The site on this target, a response regulator from Nitrososphaerota, poses a problem of mixed chemistry. Two of its strands offer backbone groups for hydrogen bonding, while hydrophobic side chains lie close to charged ones and to a glycine-rich loop. A binder has to cover the greasy surface without stranding the polar groups around it.

Target sequence: MHIRWIGCLVLSGRLGSRLSNNDRIVSVVDDDIGTATLFHEALRQNIDGVLVFSFTDPVMAFEHFVENKENYALVIADLRMPGLNGLELLKKVKTSNPNVRTILMSAYNFEEDILFLKYMEEGIIDSTIEKPVTMNRLYQRVREELDVH

Starting design, a 67-residue minibinder: DPNPNELLRVPIFVDDERGIVIIEVFDEDGELRATIYLDEDGNILVLGKLTASQVANIVEAAKKVLQ

Computed backbone of the complex, before any changes:
């Protein structure tokens, strides 16, 4: 048995965690639990020098970004999510902090999607990942985006 | 929609083999609202819906309990 119960807390109220000025955040946003978990585990184990914050709720992901925008380096968002899709999320992110890199993930070819093409041209989306993706290709794309100044 | 003033019940577990803290978050009605995974490097995975303030508060409380 490797899982220990520690205790149960009852909480309300407000306190934020503290990030150092040197922390760099990469976030993964995908409403699919399996994908969010897989990418979270892959990135936290294989990308150095970053904190990986992963969310299945895109509204929460944007709220976290706003509260920590000076530490964000990269947002990776799936296209199809309820509430706030990846195009909308990355637009809001880039408008708020143009220095943050953005990757759109999609299982679908959007070469003819006018809004996608517009956001690529405007630099709202810095690059894409087509699913399914190998872990090595995921690491390569993430490392490439984190090296941009 | 999560309520930032809602009282949450937060059982905390540790997976010692993986070095992962598992934090389950139940609302006042006893429904699982979210699960948070925290590793020793500070990486965080949130499954479900919480506010950013709720996550920050829960993670800090969990870290203090684990000292």

All structures and binding outcomes here are computer predictions, not measurements. At the start, binder strand 1 pairs with the target from R4 to L11, and binder strand 4 pairs with target V52 to T56. The binder's helix lies against target L11, S17 and M60. Each mutant is built on the running best and compared with it.

## Mutant 1: N43->W, G48->L

Under N43->W and G48->L, predicted affinity for the target drops sharply. Binder N43, in strand 4, rests against target R44 and hydrogen-bonds to the backbone of target V52, while binder G48, in the following loop, makes a backbone hydrogen bond to target T56. The mutant has no reliable modelled placement. Added bulk at either end of the paired strand could be responsible, and neither edit is kept.

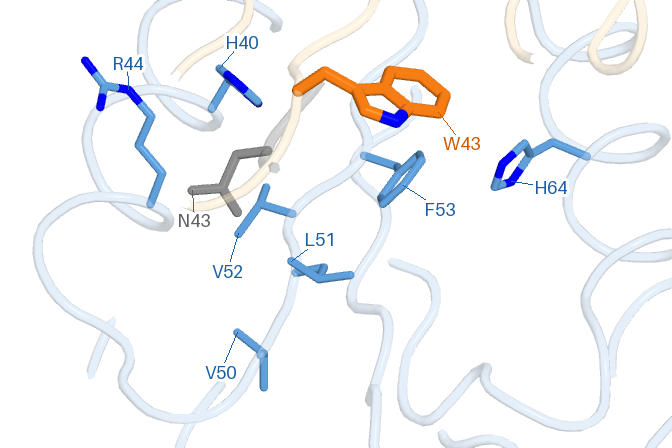
N43->W laid onto the earlier pose near target R44 and V52, with the old side chain gray, the new one orange and target residues blue. The close-ups each come from a single predicted structure, whose polar contacts are dashed; the discussion ignores those that don't recur across predictions.

## Mutant 2: P11->K

Following P11->K, the binder is predicted to hold the target more tightly. Lysine keeps proline's contact with target C8, and neighboring binder V10 now reaches target L11. Proline lacks a backbone NH and fits strands poorly, so its removal probably lets strand 1 settle. This becomes the running best.

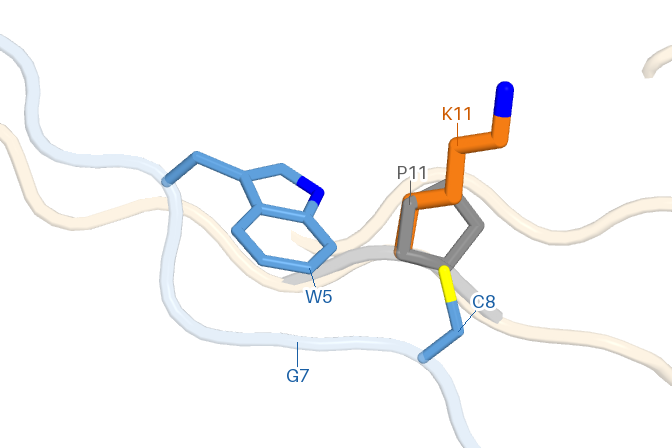
P11->K beside target W5, G7 and C8.

## Mutant 3: D41->F, I58->T

Together, D41->F and I58->T are a predicted gain for binding. Binder position 41, in a loop, only grazes target L51 with either side chain, and helix position 58 still meets target L11. Binder N57 gains a hydrogen bond to the backbone of target L15, which may reflect a small shift of the helix. The credit cannot be divided, and both edits carry forward.

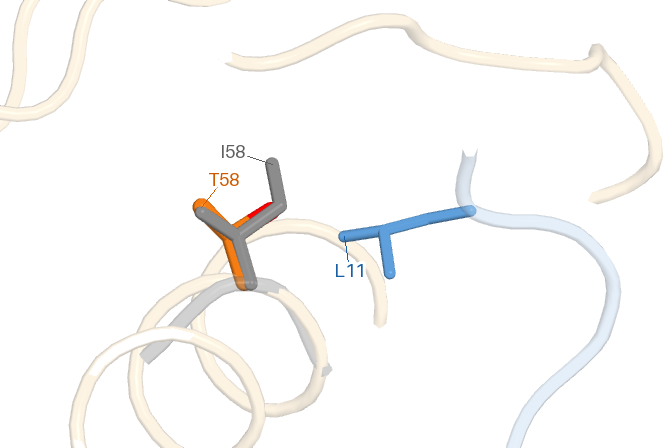
I58->T next to target L11.

## Mutant 4: E17->L, D39->A, L66->Q

Under E17->L, D39->A and L66->Q, computed affinity falls steeply, and no dependable complex emerges. Binder D39, in strand 3, forms a salt bridge with target R44 that alanine cannot make. Binder L66, near the helix end, gives target I6 a hydrophobic partner that glutamine would replace poorly. Binder E17 only brushes target H2, so the other two are likelier causes. The set is dropped.

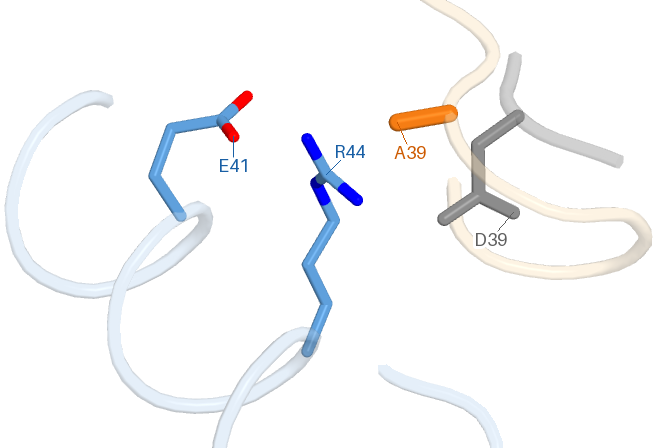
D39->A near target E41 and R44.

## Mutant 5: L7->F, R18->F, N43->D

Following L7->F, R18->F and N43->D, the binder is expected to bind far less tightly. In the running best, binder loop residues L7 and R18 respectively touch target S12 and form a salt bridge with target E41. Phenylalanine cannot keep that bridge, and aspartate at binder position 43 has no amide to donate to the backbone of target V52. With no credible pose to inspect, the cause stays open and the edits are discarded.

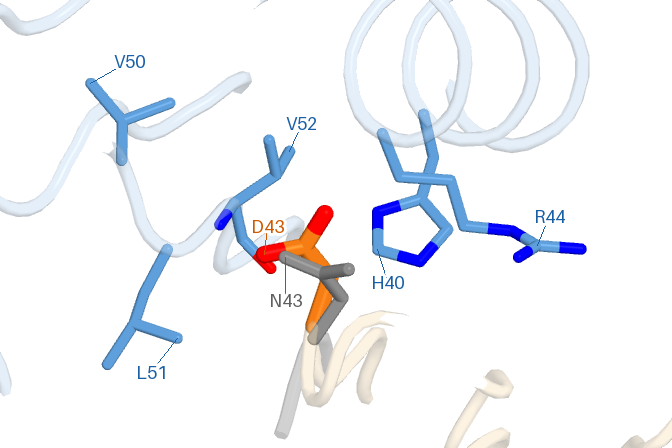
N43->D laid onto the earlier pose near target H40, R44 and V52.

## Mutant 6: D16->L, N43->Y, A52->Y

The combination of D16->L, N43->Y and A52->Y is a large predicted loss, with no trustworthy placement on the target. Leucine removes the salt bridge from binder loop residue D16 to target R4. One tyrosine replaces the hydrogen-bonding amide of binder N43, and the other may crowd target E63 and H64, where the binder's helix presents only an alanine. Any of these could contribute, and none is retained.

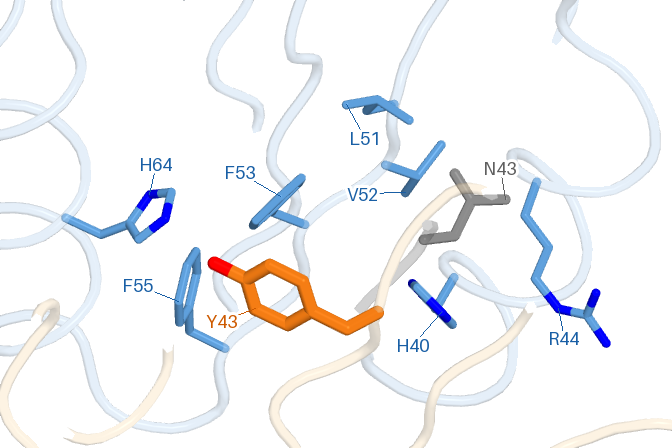
N43->Y laid onto the earlier pose near target R44, V52 and F53.

## Mutant 7: T51->S, A56->R

Under T51->S and A56->R, predicted affinity holds about steady. Binder loop position 51 remains marginal to target M60 and E63. On the helix, A56 skims target G16 and S17, whereas arginine reaches a salt bridge with target E67 but also presses against the like-charged target R18. Attraction and repulsion may cancel, and binder N57 also loses contact with target R14. The running best stands.

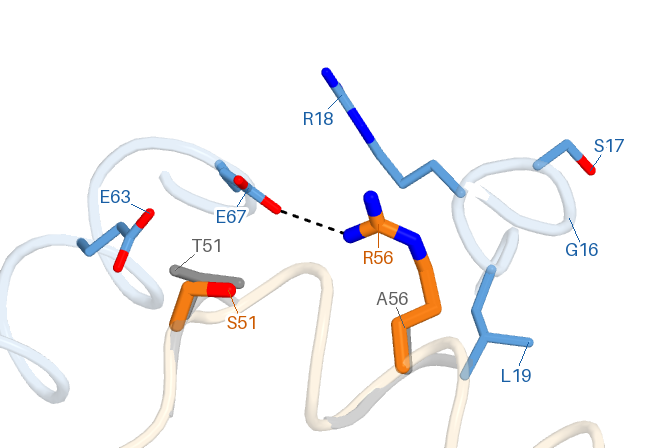
A56->R and T51->S near target R18, E63 and E67.

## Mutant 8: V14->A, L47->A, T51->E

Following V14->A, L47->A and T51->E, the modelled binder holds the target less tightly. The two strand alanines still touch target I6 and I33 respectively, and position 14 keeps its backbone pairing, but smaller side chains presumably bury less hydrophobic surface. Binder E51 finds no stable partner, and the salt bridge from binder R18 to target E41 disappears. The edits are set aside.

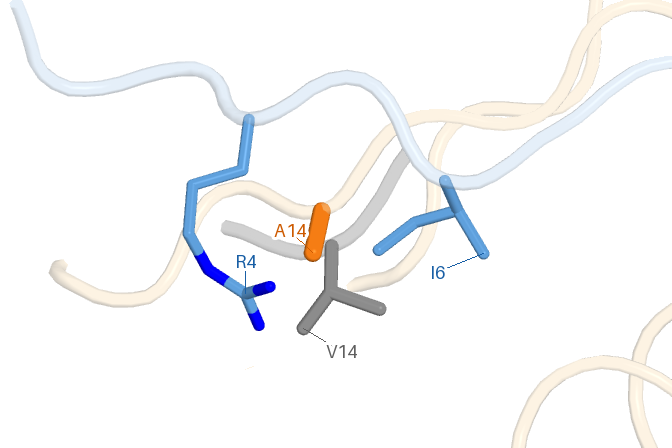
V14->A beside target R4 and I6.

## Mutant 9: L7->V, I44->V, N57->D

As a group, L7->V, I44->V and N57->D are a computed gain for binding. Binder V7 gives up the contact with target S12, while V44 preserves the strand pairing and the contact with target F53. On the helix, D57 keeps hydrogen bonds to the backbone of target L15 and G16, loses the one to G13, and stays against target R14. Its negative charge plausibly suits those backbone NH groups and the arginine, though it is not tested alone. Binder E60 also gains contact with target L15, while binder A61 leaves target L11. All three edits enter the running best.

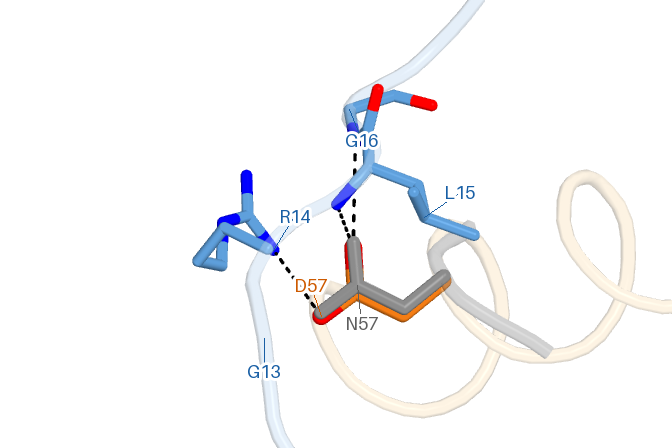
N57->D at the target loop of G13, R14, L15 and G16.

## Mutant 10: L50->D

Under L50->D, predicted affinity goes down sharply. Binder L50, in the loop before the helix, lies against target M60, whereas aspartate makes no lasting target contact. Binder D57 also loses its hydrogen bonds to target L15 and G16, and binder A56 leaves target S17. These wider losses suggest that the leucine helps position the helix, so it stays.

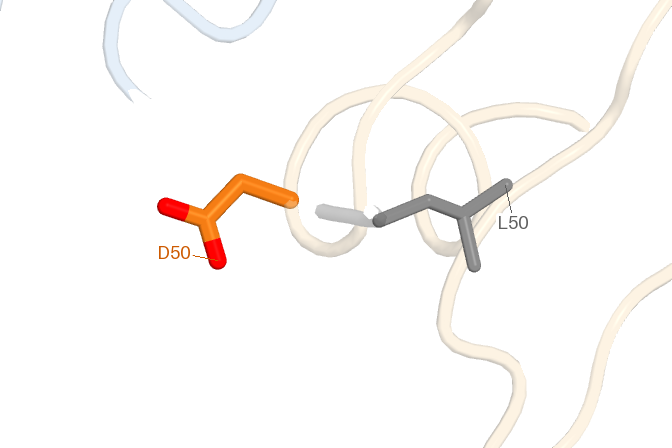
L50->D with the old binder laid onto the new pose, where no target residue is close enough to draw.

## Mutant 11: R9->Q, I12->K, V46->I

Following R9->Q, I12->K and V46->I, binding is predicted to be much weaker. Binder I46 keeps valine's contacts, so the visible damage is in strand 1. There Q9 loses target V10, and K12 still touches target I6 but loses L9 and the backbone pairing with I6 and G7. Binder V14 comes unpaired from target R4 as well. A charge facing hydrophobic residues is the likeliest trigger, although it is not isolated. None of the edits is kept.

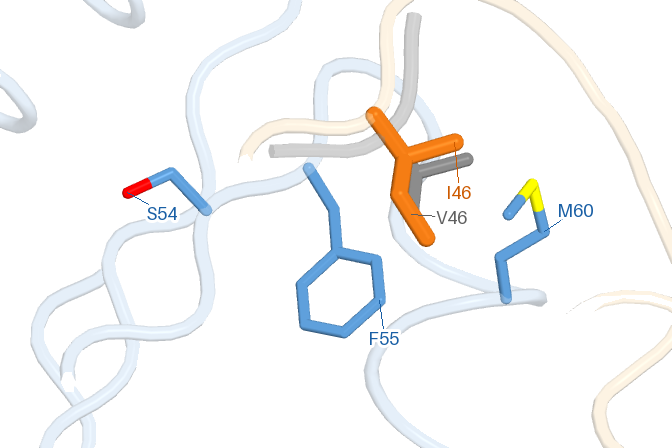
V46->I near target S54, F55 and M60.

## Mutant 12: D57->K

D57->K is a predicted loss for binding. Lysine touches target L11, G13 and L15 and hydrogen-bonds to the backbone of G13, but gives up aspartate's bonds to L15 and G16. Binder A56 and E60 also lose their contacts with this target loop. A positive charge probably suits the backbone NH groups and nearby target R14 poorly, and aspartate remains.

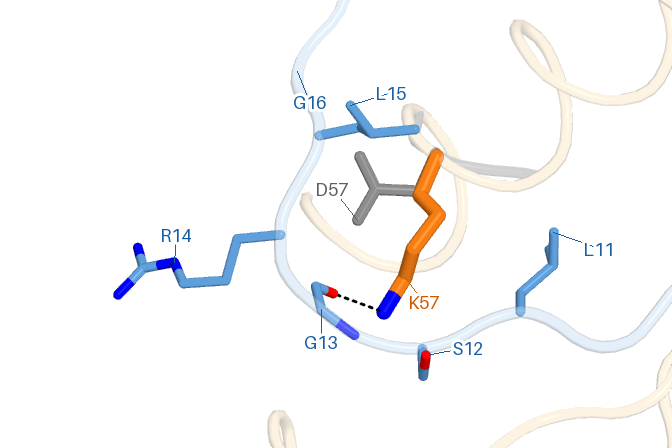
D57->K along the target loop from L11 to G16.

## Mutant 13: G42->L, L45->H

Under G42->L and L45->H, expected affinity falls a long way, leaving no convincing pose. Binder L45, in strand 4, nestles among target A36, T37, H40 and S54, where a rigid, polar ring may fit badly. Binder G42 has little contact with the target, but leucine there could strain the entry into the strand. Both edits are dropped.

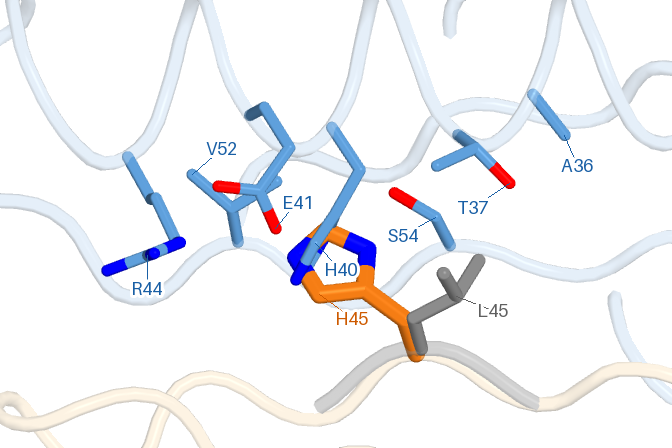
L45->H laid onto the earlier pose among target A36, T37, H40 and S54.

## Mutant 14: T51->I, A52->L

Following T51->I and A52->L, the binder is predicted to bind less tightly. Binder I51 has no consistent target contact. Binder L52 adds target E67 to alanine's contacts with E63 and H64, while binder A56 loses target S17. Covering acidic residues with a greasy side chain may cost more than the extra contact returns. The running best is unchanged.

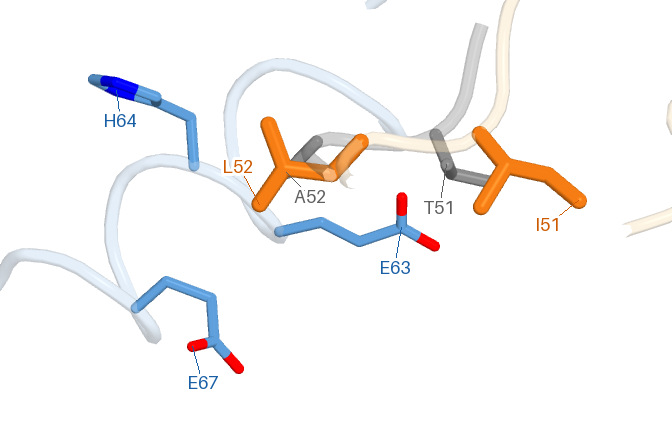
A52->L and T51->I near target E63, H64 and E67.

## Mutant 15: V46->L

V46->L is a modelled gain for binding. Leucine keeps strand 4 paired with target S54 and T56 and still meets target F55, though no longer M60. Binder K49 now touches target M60 and forms a salt bridge with target D57, while binder I12 loses target L9 and binder A52 eases off target E63. The benefit may come from rearranging the loop after strand 4. This becomes the running best.

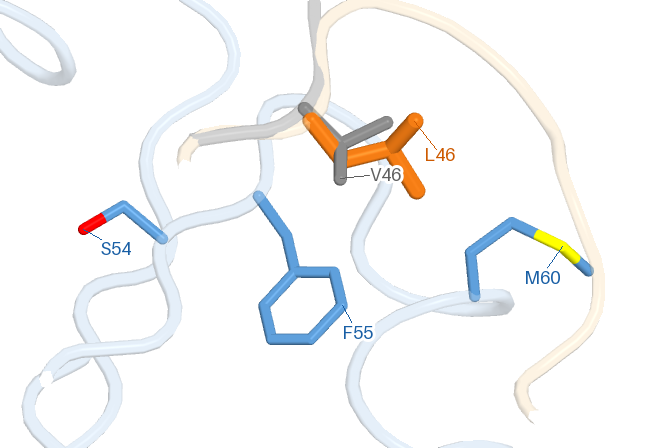
V46->L beside target S54, F55 and M60.

## Mutant 16: I22->F, D57->Y

Under I22->F and D57->Y, computed affinity is essentially unchanged. Binder F22, in strand 2, makes firmer contact with target I3. Binder Y57 trades aspartate's hydrogen bonds for broad contact with target L11 through L15, and binder S53 picks up a hydrogen bond to the backbone of target L15. The new contacts seem to offset the lost ones, and the pair is not adopted.

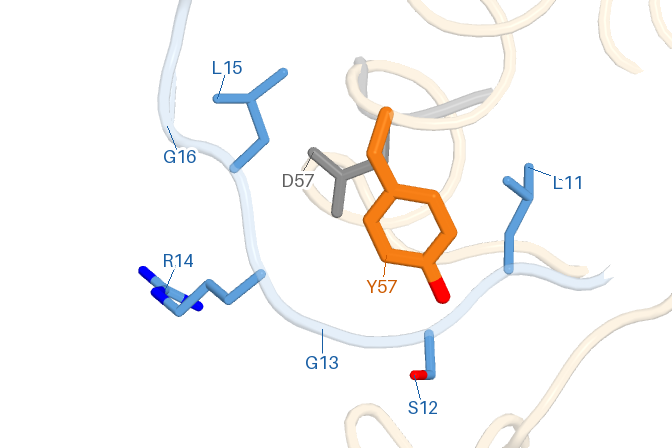
D57->Y along the target loop from L11 to G16.

## Mutant 17: E17->P, L50->A

Following E17->P and L50->A, the binder is expected to hold the target far more weakly. Both loop positions have only glancing target contacts before and after, so the effects look indirect. Binder D16 loses its backbone bond to target H2, perhaps constrained by the adjacent proline. Binder D57 loses its bond to target G16 and binder L66 leaves target I6, consistent with a less well supported helix. Neither edit is kept.

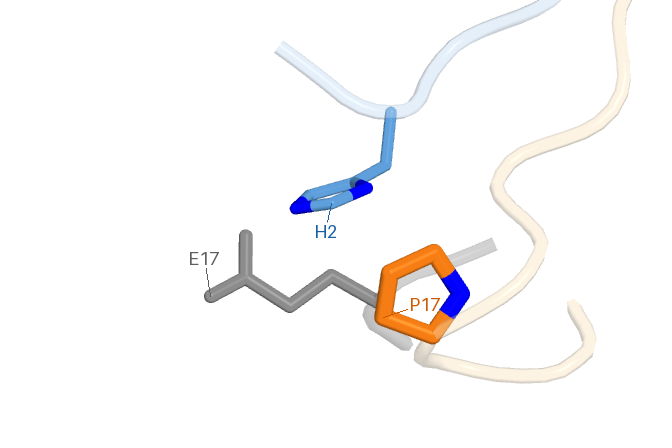
E17->P next to target H2.

## Mutant 18: N43->A, L50->K

The pair N43->A and L50->K is a large predicted loss, and the complex cannot be modelled reliably. Alanine cannot make binder N43's side-chain hydrogen bond to target V52. Lysine puts a charge at binder position 50, near target M60, where aspartate and alanine also appear in much weaker mutants. Either edit might suffice, and both are dropped.

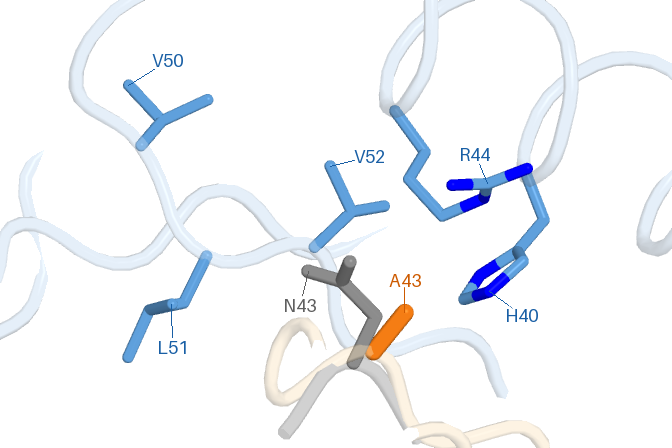
N43->A near target H40, R44 and V52.

## What this target wants

The best design overall is mutant 15, which carries L7->V, P11->K, D41->F, I44->V, V46->L, N57->D and I58->T. It is predicted to bind far better than the start, with a confidently modelled interface.

Final sequence: DPNPNEVLRVKIFVDDERGIVIIEVFDEDGELRATIYLDEFGNVLLLGKLTASQVADTVEAAKKVLQ

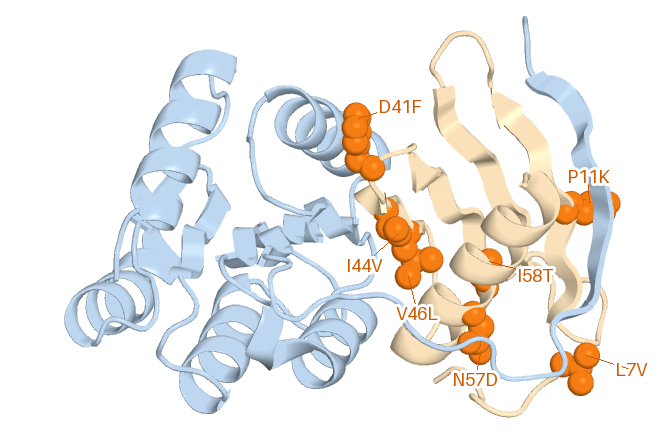
The whole final complex, with the target pale blue, the binder pale orange and the side chains that differ from the start as orange spheres.

The predictions favor keeping both strand pairings intact. In binder strand 1, that means lysine over proline at 11 and hydrophobic I12 and V14 against target I6. In strand 4, they favor aliphatic residues from 44 to 47, facing target F53, H40, F55 and I33, with leucine over valine at 46. Binder L50 appears to need its hydrophobic bulk, even though its direct contact is slight.

Around this core, the models favor binder D16 opposite target R4, D39 opposite target R44 and K49 opposite target D57. Binder N43 is best left alone: every mutant replacing it loses its pose, although each carries other edits too. At binder position 57, aspartate suits the target's glycine-rich loop, tyrosine appears tolerable and lysine is disfavored. The predictions argue against charges at binder positions 12 and 50 and, more tentatively, against shrinking the hydrophobic strand residues or adding bulk at 42, 48 and 52.